The target is a phosphate ABC transporter substrate-binding protein from Gammaproteobacteria.

Target sequence: MTTPVKTAVALFVSILSFVSPTTTAQIAVIVNPSNSATISIDDVKSLFYGKQKGFSDGKTALVLSLSEGEPLRSEFNTAVLGKTDAQVKAYWSKLIFTGKGTPPKEVTVQEMLELVAKNPNTIGFVNASSVNDNVKVIATF

Starting binder: MNGLERIKAALDLMRDADISGKHRREYRRLYREYLKLRNDPNPEPGLRDYKIANRRFYDEFIRSG

Modelled complex:
Amino acid sequence: MTTPVKTAVALFVSILSFVSPTTTAQIAVIVNPSNSATISIDDVKSLFYGKQKGFSDGKTALVLSLSEGEPLRSEFNTAVLGKTDAQVKAYWSKLIFTGKGTPPKEVTVQEMLELVAKNPNTIGFVNASSVNDNVKVIATF
Amino acid sequence: MNGLERIKAALDLMRDADISGKHRREYRRLYREYLKLRNDPNPEPGLRDYKIANRRFYDEFIRSG
């Protein structure tokens, strides 16, 4: 009486191995063009964690980060520092509480480029596409 | 940064770092203690005590974050 309807359920074996982003890291770590100090990746990390206070020439570094809400700030934390935003905030909460460090100064992209261009002892980061001739790129990520 | 400013900045970062809310009760306690210090005309003895009393929590907080 009733005809069984065979629904051909195509087994969709979609291997979502689509996690091969060809997009290169777009972070440029920048310093003033007159800064001739040797700056390794470990130096960048130590500066941004407040574990290192200056460049190899003994000059005190002014460490700049982008304002919270800028997507590149989260990308910098992950790619360069190896931490989530929450982990970076927790780290600084303790250092501020104990008086053992001052977090990087938070600036806009425009302020970053201006301060780095004008001040010999600055280090910061911007999108690689935002780099201009008035700053020196020491690393990309 | 003075002692009250330091505590406020640390509390703001703790709040923002605690995405899961795991430390919400501790945050509320610390913030109430901070408010008492902020309203104290001579806060320096209390600021020292606040730091000593809560150092272990901050050490543990960073490990959990």

Every structure and change in binding described here is a computer prediction, not a measurement.

## Round 1: Positions 13 and 59

Problem: What does Leu13→Thr/Asp59→Gln do in the binder's first and third helices?

Solution: The pair is predicted to weaken binding. Leu13 rests against target Lys89, Trp92 and Ser93, while Asp59 forms a salt bridge with target Lys94. The variant cannot be placed reliably, and either the smaller side chain or the lost charge could be responsible.

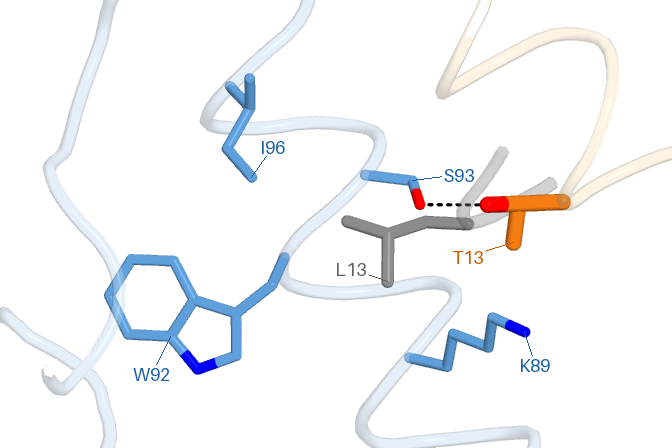
Leu13→Thr, with the old side chain gray, the new one orange, and target Lys89, Trp92, Ser93 and Ile96 blue. Dashes in these pictures mark polar contacts in a single prediction; only those that persist from model to model count as bonds in the text.

## Round 2: Position 61

Problem: How does Phe61→Val fare in helix 3?

Solution: It ranks lower than the start. Phe61 touches target Ala90, and the shorter valine may fit less well in this design, though the variant's placement is uncertain.

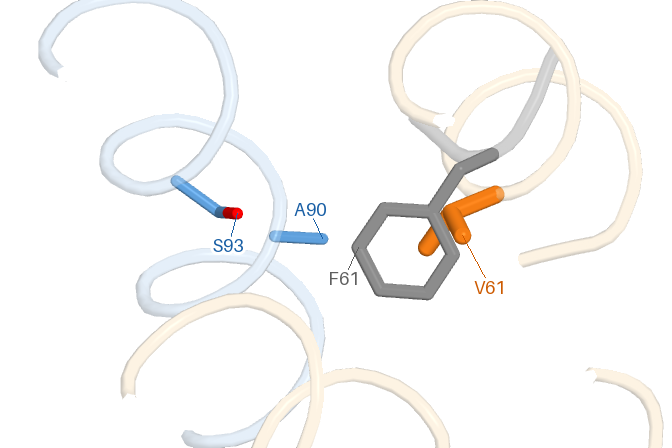
Phe61→Val overlaid on the earlier pose, beside target Ala90 and Ser93.

## Round 3: Position 59

Problem: What about Asp59→Trp in the same helix?

Solution: Predicted binding is reduced. No dependable complex emerges, but a bulky, neutral tryptophan cannot keep the salt bridge to target Lys94, which is a plausible cause.

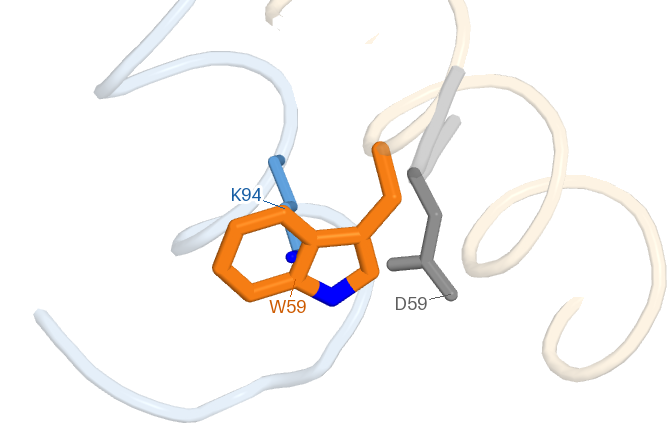
Asp59→Trp overlaid on the earlier pose, beside target Lys94.

## Round 4: Position 54

Problem: What follows from Asn54→Leu in helix 3?

Solution: It is predicted to boost binding greatly and becomes the running best. Asparagine only grazes target Phe97, whereas leucine packs against it, probably giving the ring a better nonpolar partner. Binder Arg6 also gains a hydrogen bond to that residue's backbone, and binder Met14 meets target Lys89 and Ala90.

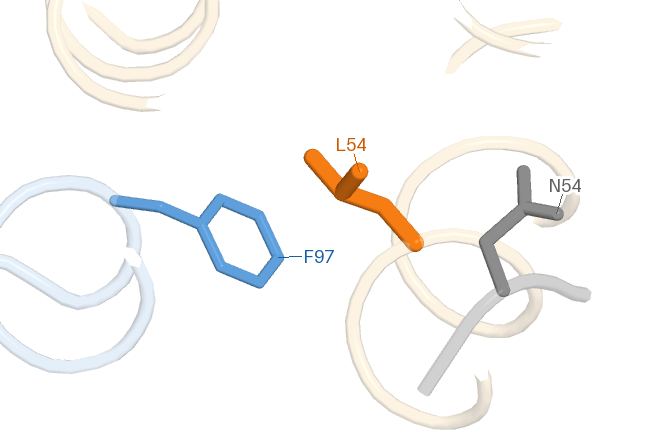
Asn54→Leu beside target Phe97, with the old binder overlaid on the new pose.

## Round 5: Position 61

Problem: With Leu54 in place, how does Phe61→Tyr compare?

Solution: It ranks lower. Phe61 now contacts target Ala86, Gln87 and Ala90, while tyrosine keeps only the alanines. Binder Arg55 also comes near target Lys100, so lost packing or repulsion between positive charges may contribute.

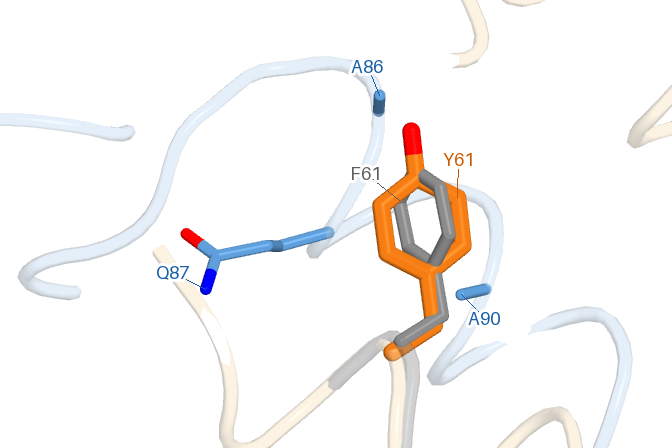
Phe61→Tyr with target Ala86, Gln87 and Ala90.

## Round 6: Position 54

Problem: What happens with Leu54→Glu?

Solution: Predicted binding is sharply reduced. The variant's pose is unreliable, but the mutation replaces leucine's greasy contact with target Phe97 with a carboxylate, which is probably costly to shield from water.

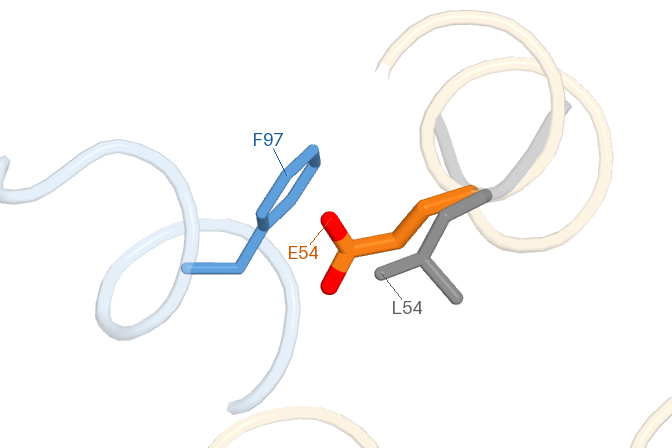
Leu54→Glu overlaid on the earlier pose, beside target Phe97.

## Round 7: Positions 59 and 63

Problem: How does Asp59→Leu/Arg63→Trp do, late in helix 3?

Solution: The pair is predicted to diminish binding. Leu59 merely brushes target Lys94, and Trp63 has no lasting contact where arginine grazed target Gln87. The missing salt bridge is a likely cause, although the two mutations are not separated.

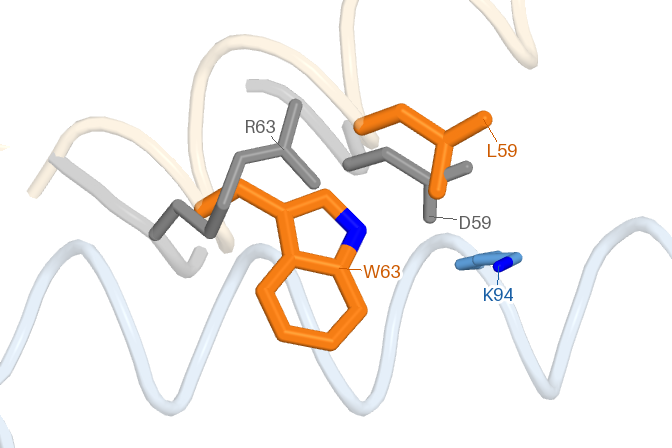
Asp59→Leu/Arg63→Trp with target Lys94.

## Round 8: Position 7

Problem: What is the effect of Ile7→Trp in helix 1?

Solution: The variant ranks lower. Isoleucine scarcely reaches target Phe97, while tryptophan lies against it and hydrogen-bonds to its backbone. However, binder Lys51 loses target Phe97 and binder Ala17 loses target Ala86, so the large ring may unsettle the wider fit.

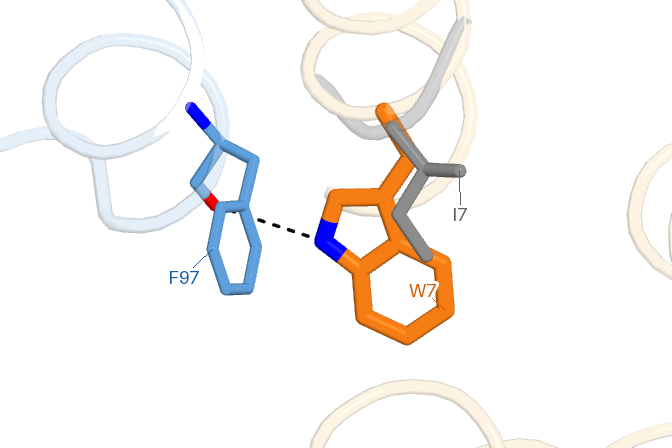
Ile7→Trp beside target Phe97.

## Round 9: Positions 3 and 58

Problem: What does Gly3→Ile/Tyr58→Leu do in helices 1 and 3?

Solution: Predicted binding is improved, and both mutations carry forward. Ile3 lightly touches target Phe97, where glycine had no stable contact. Leu58 keeps tyrosine's target partners: Ala90, Ser93, Lys94 and Phe97. These contacts do not clearly explain the gain, and neither mutation can be credited alone.

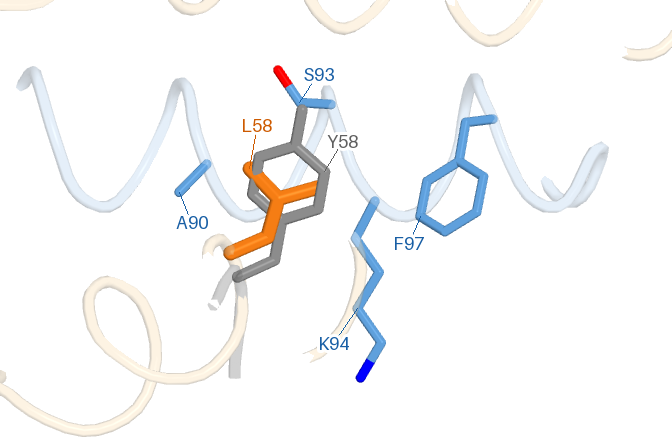
Tyr58→Leu among target Ala90, Ser93, Lys94 and Phe97.

## Round 10: Position 61

Problem: How does Phe61→Val fare alongside Ile3, Leu54 and Leu58?

Solution: It is predicted to strengthen binding and joins the running best. Phenylalanine here touches only target Ala90, while valine also reaches Ala86. Binder Ile62 gains a backbone hydrogen bond to target Gln87. The same mutation ranks lower in round 2, suggesting that the intervening changes alter how this end of the helix sits.

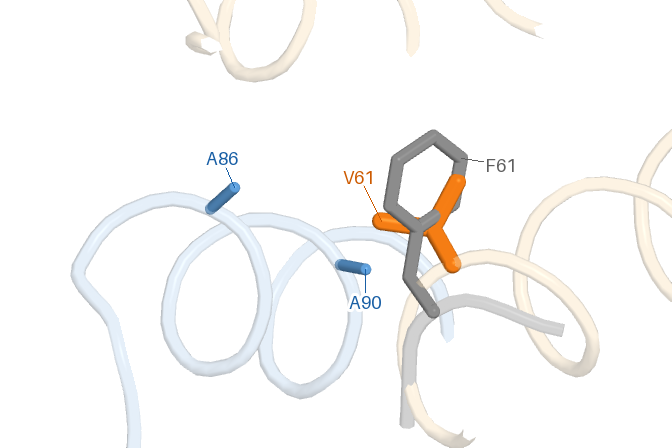
Phe61→Val with target Ala86 and Ala90.

## Round 11: Positions 58 and 65

Problem: What comes of Leu58→Arg/Gly65→Asn, in helix 3 and the binder's tail?

Solution: The pair ranks far lower. Arg58 loses leucine's contact with target Phe97 and puts a positive charge beside target Lys94. Position 65 only skims the target before and after, so arginine is the likelier cause, though it is not tested alone.

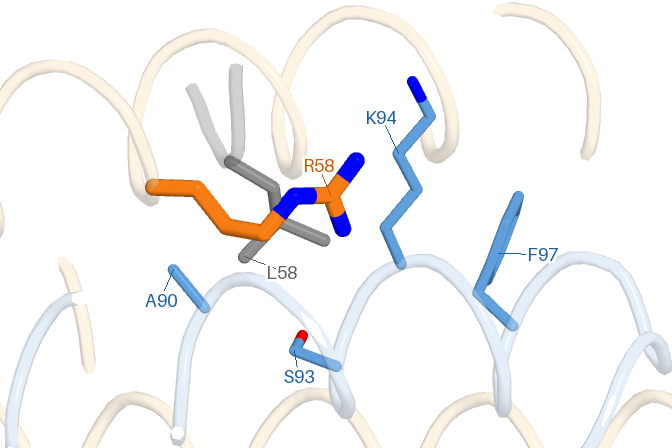
Leu58→Arg among target Ala90, Ser93, Lys94 and Phe97.

## Round 12: Positions 55 and 64

Problem: How does Arg55→Ser/Ser64→Leu in helix 3 compare?

Solution: Predicted binding is essentially unchanged, so the running best stays. Ser55 still touches target Phe97 and removes a like charge near target Lys94, with no evident net benefit. Either residue at position 64 just grazes target Gln87.

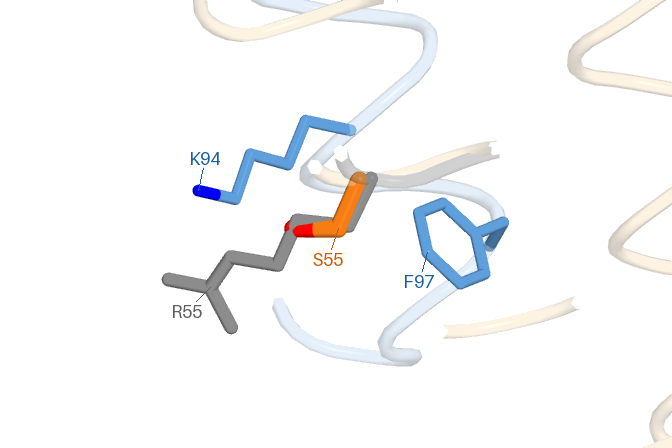
Arg55→Ser with target Lys94 and Phe97.

## Round 13: Position 17

Problem: What does Ala17→Val do in the loop after helix 1?

Solution: It ranks about level and is not kept. Valine retains the contact with target Ala86 and adds Lys89, but this extra packing seems to matter little.

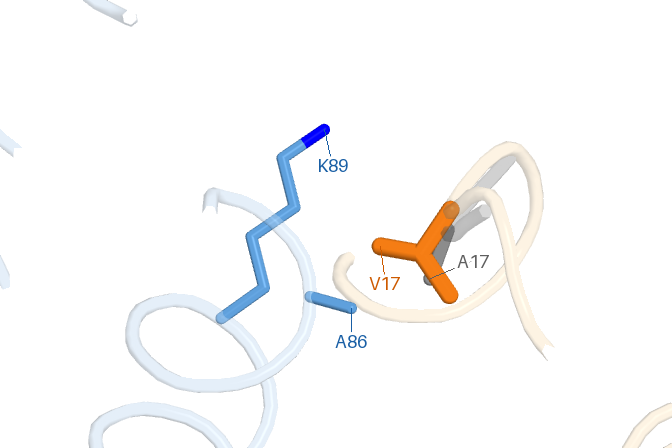
Ala17→Val with target Ala86 and Lys89.

## Round 14: Position 7

Problem: How about Ile7→Met in helix 1?

Solution: Predicted binding is about the same, and Ile7 stays. Flexible methionine turns a glancing touch on target Phe97 into fuller packing, yet the closer contact brings no clear advantage.

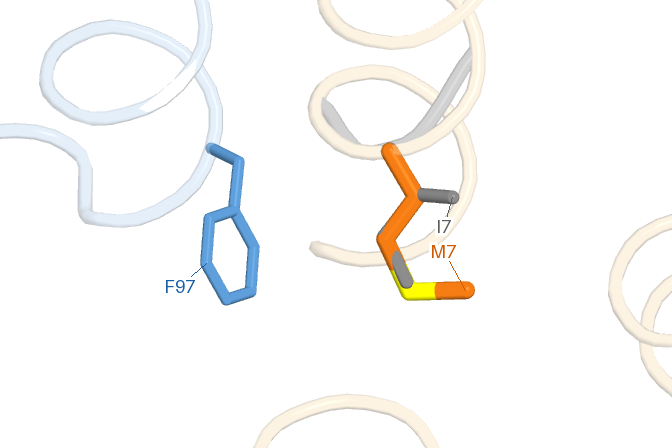
Ile7→Met beside target Phe97.

## Round 15: Positions 54 and 65

Problem: What is the effect of Leu54→Phe/Gly65→Asn?

Solution: The pair roughly ties with the running best and is set aside. Phe54 packs against target Phe97 as leucine does, consistent with a preference for hydrophobic side chains here. Asn65 makes no persistent target contact.

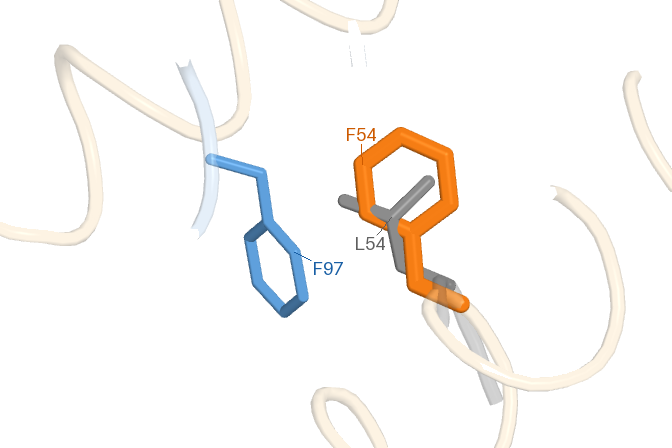
Leu54→Phe beside target Phe97.

## Round 16: Position 14

Problem: What follows from Met14→Ser in helix 1?

Solution: Predicted binding is practically unchanged, and Met14 remains. Methionine lies across target Lys89, Ala90 and Ser93. Serine instead hydrogen-bonds to target Ser93, which may offset the lost packing.

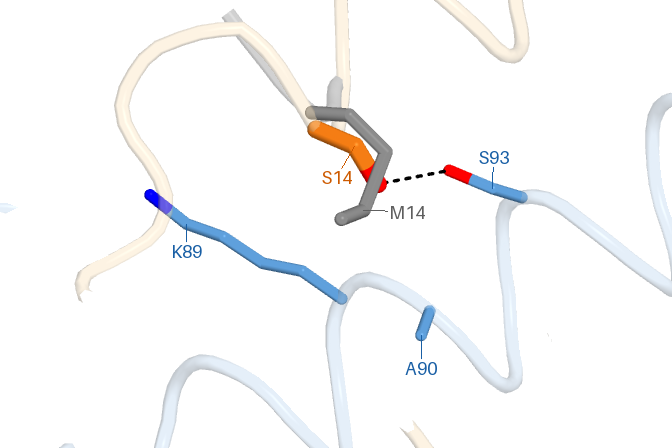
Met14→Ser with target Lys89, Ala90 and Ser93.

## Round 17: Position 55

Problem: How does Arg55→Ile fare in helix 3?

Solution: It ranks about the same and is not adopted. Isoleucine keeps the contact with target Phe97 and packs against target Lys94 without a like charge. As in round 12, any repulsion from arginine appears to cost little.

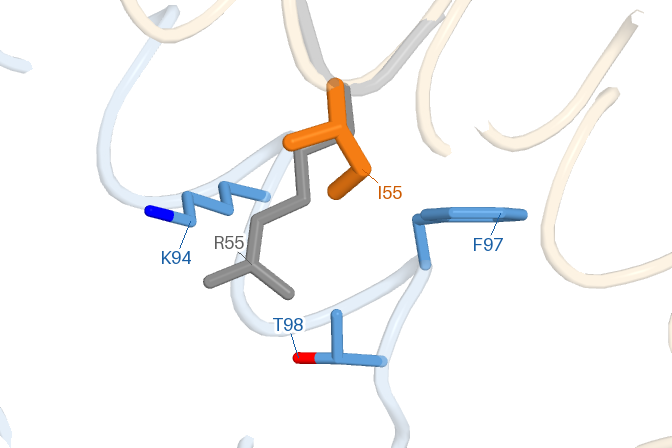
Arg55→Ile with target Lys94, Phe97 and Thr98.

## What this target wants

The best design overall comes from round 10. It carries Gly3→Ile/Asn54→Leu/Tyr58→Leu/Phe61→Val and ranks far higher than the start, with a confidently predicted interface.

Final binder: MNILERIKAALDLMRDADISGKHRREYRRLYREYLKLRNDPNPEPGLRDYKIALRRFLDEVIRSG

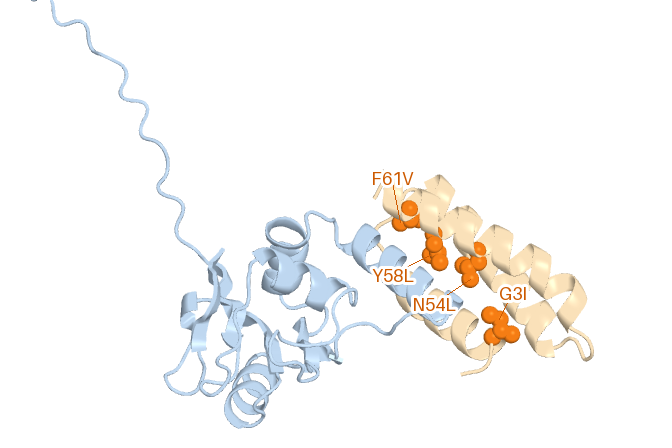
The final complex, with the target pale blue, the binder pale orange and side chains that differ from the start as orange spheres.

The predictions favor nonpolar cover along the target's helical surface from Ala86 to Phe97. The clearest preference is at binder position 54, where leucine, or apparently phenylalanine, suits target Phe97. Binder Leu58 spans the middle of the site, and acidic Asp59 pairs with target Lys94. Binder Val61 and Ile62 cover target Ala90, though valine is favored only with the other retained mutations present. From helix 1, Arg6 and Ala10 supply hydrogen bonds, while Leu13 rests against target Lys89 and Trp92.

Binder positions 14, 17 and 55 tolerate the alternatives tried. The predictions argue against glutamate or asparagine at 54, tryptophan at 7 and tyrosine at 61, and probably against arginine at 58 or losing the acid at 59.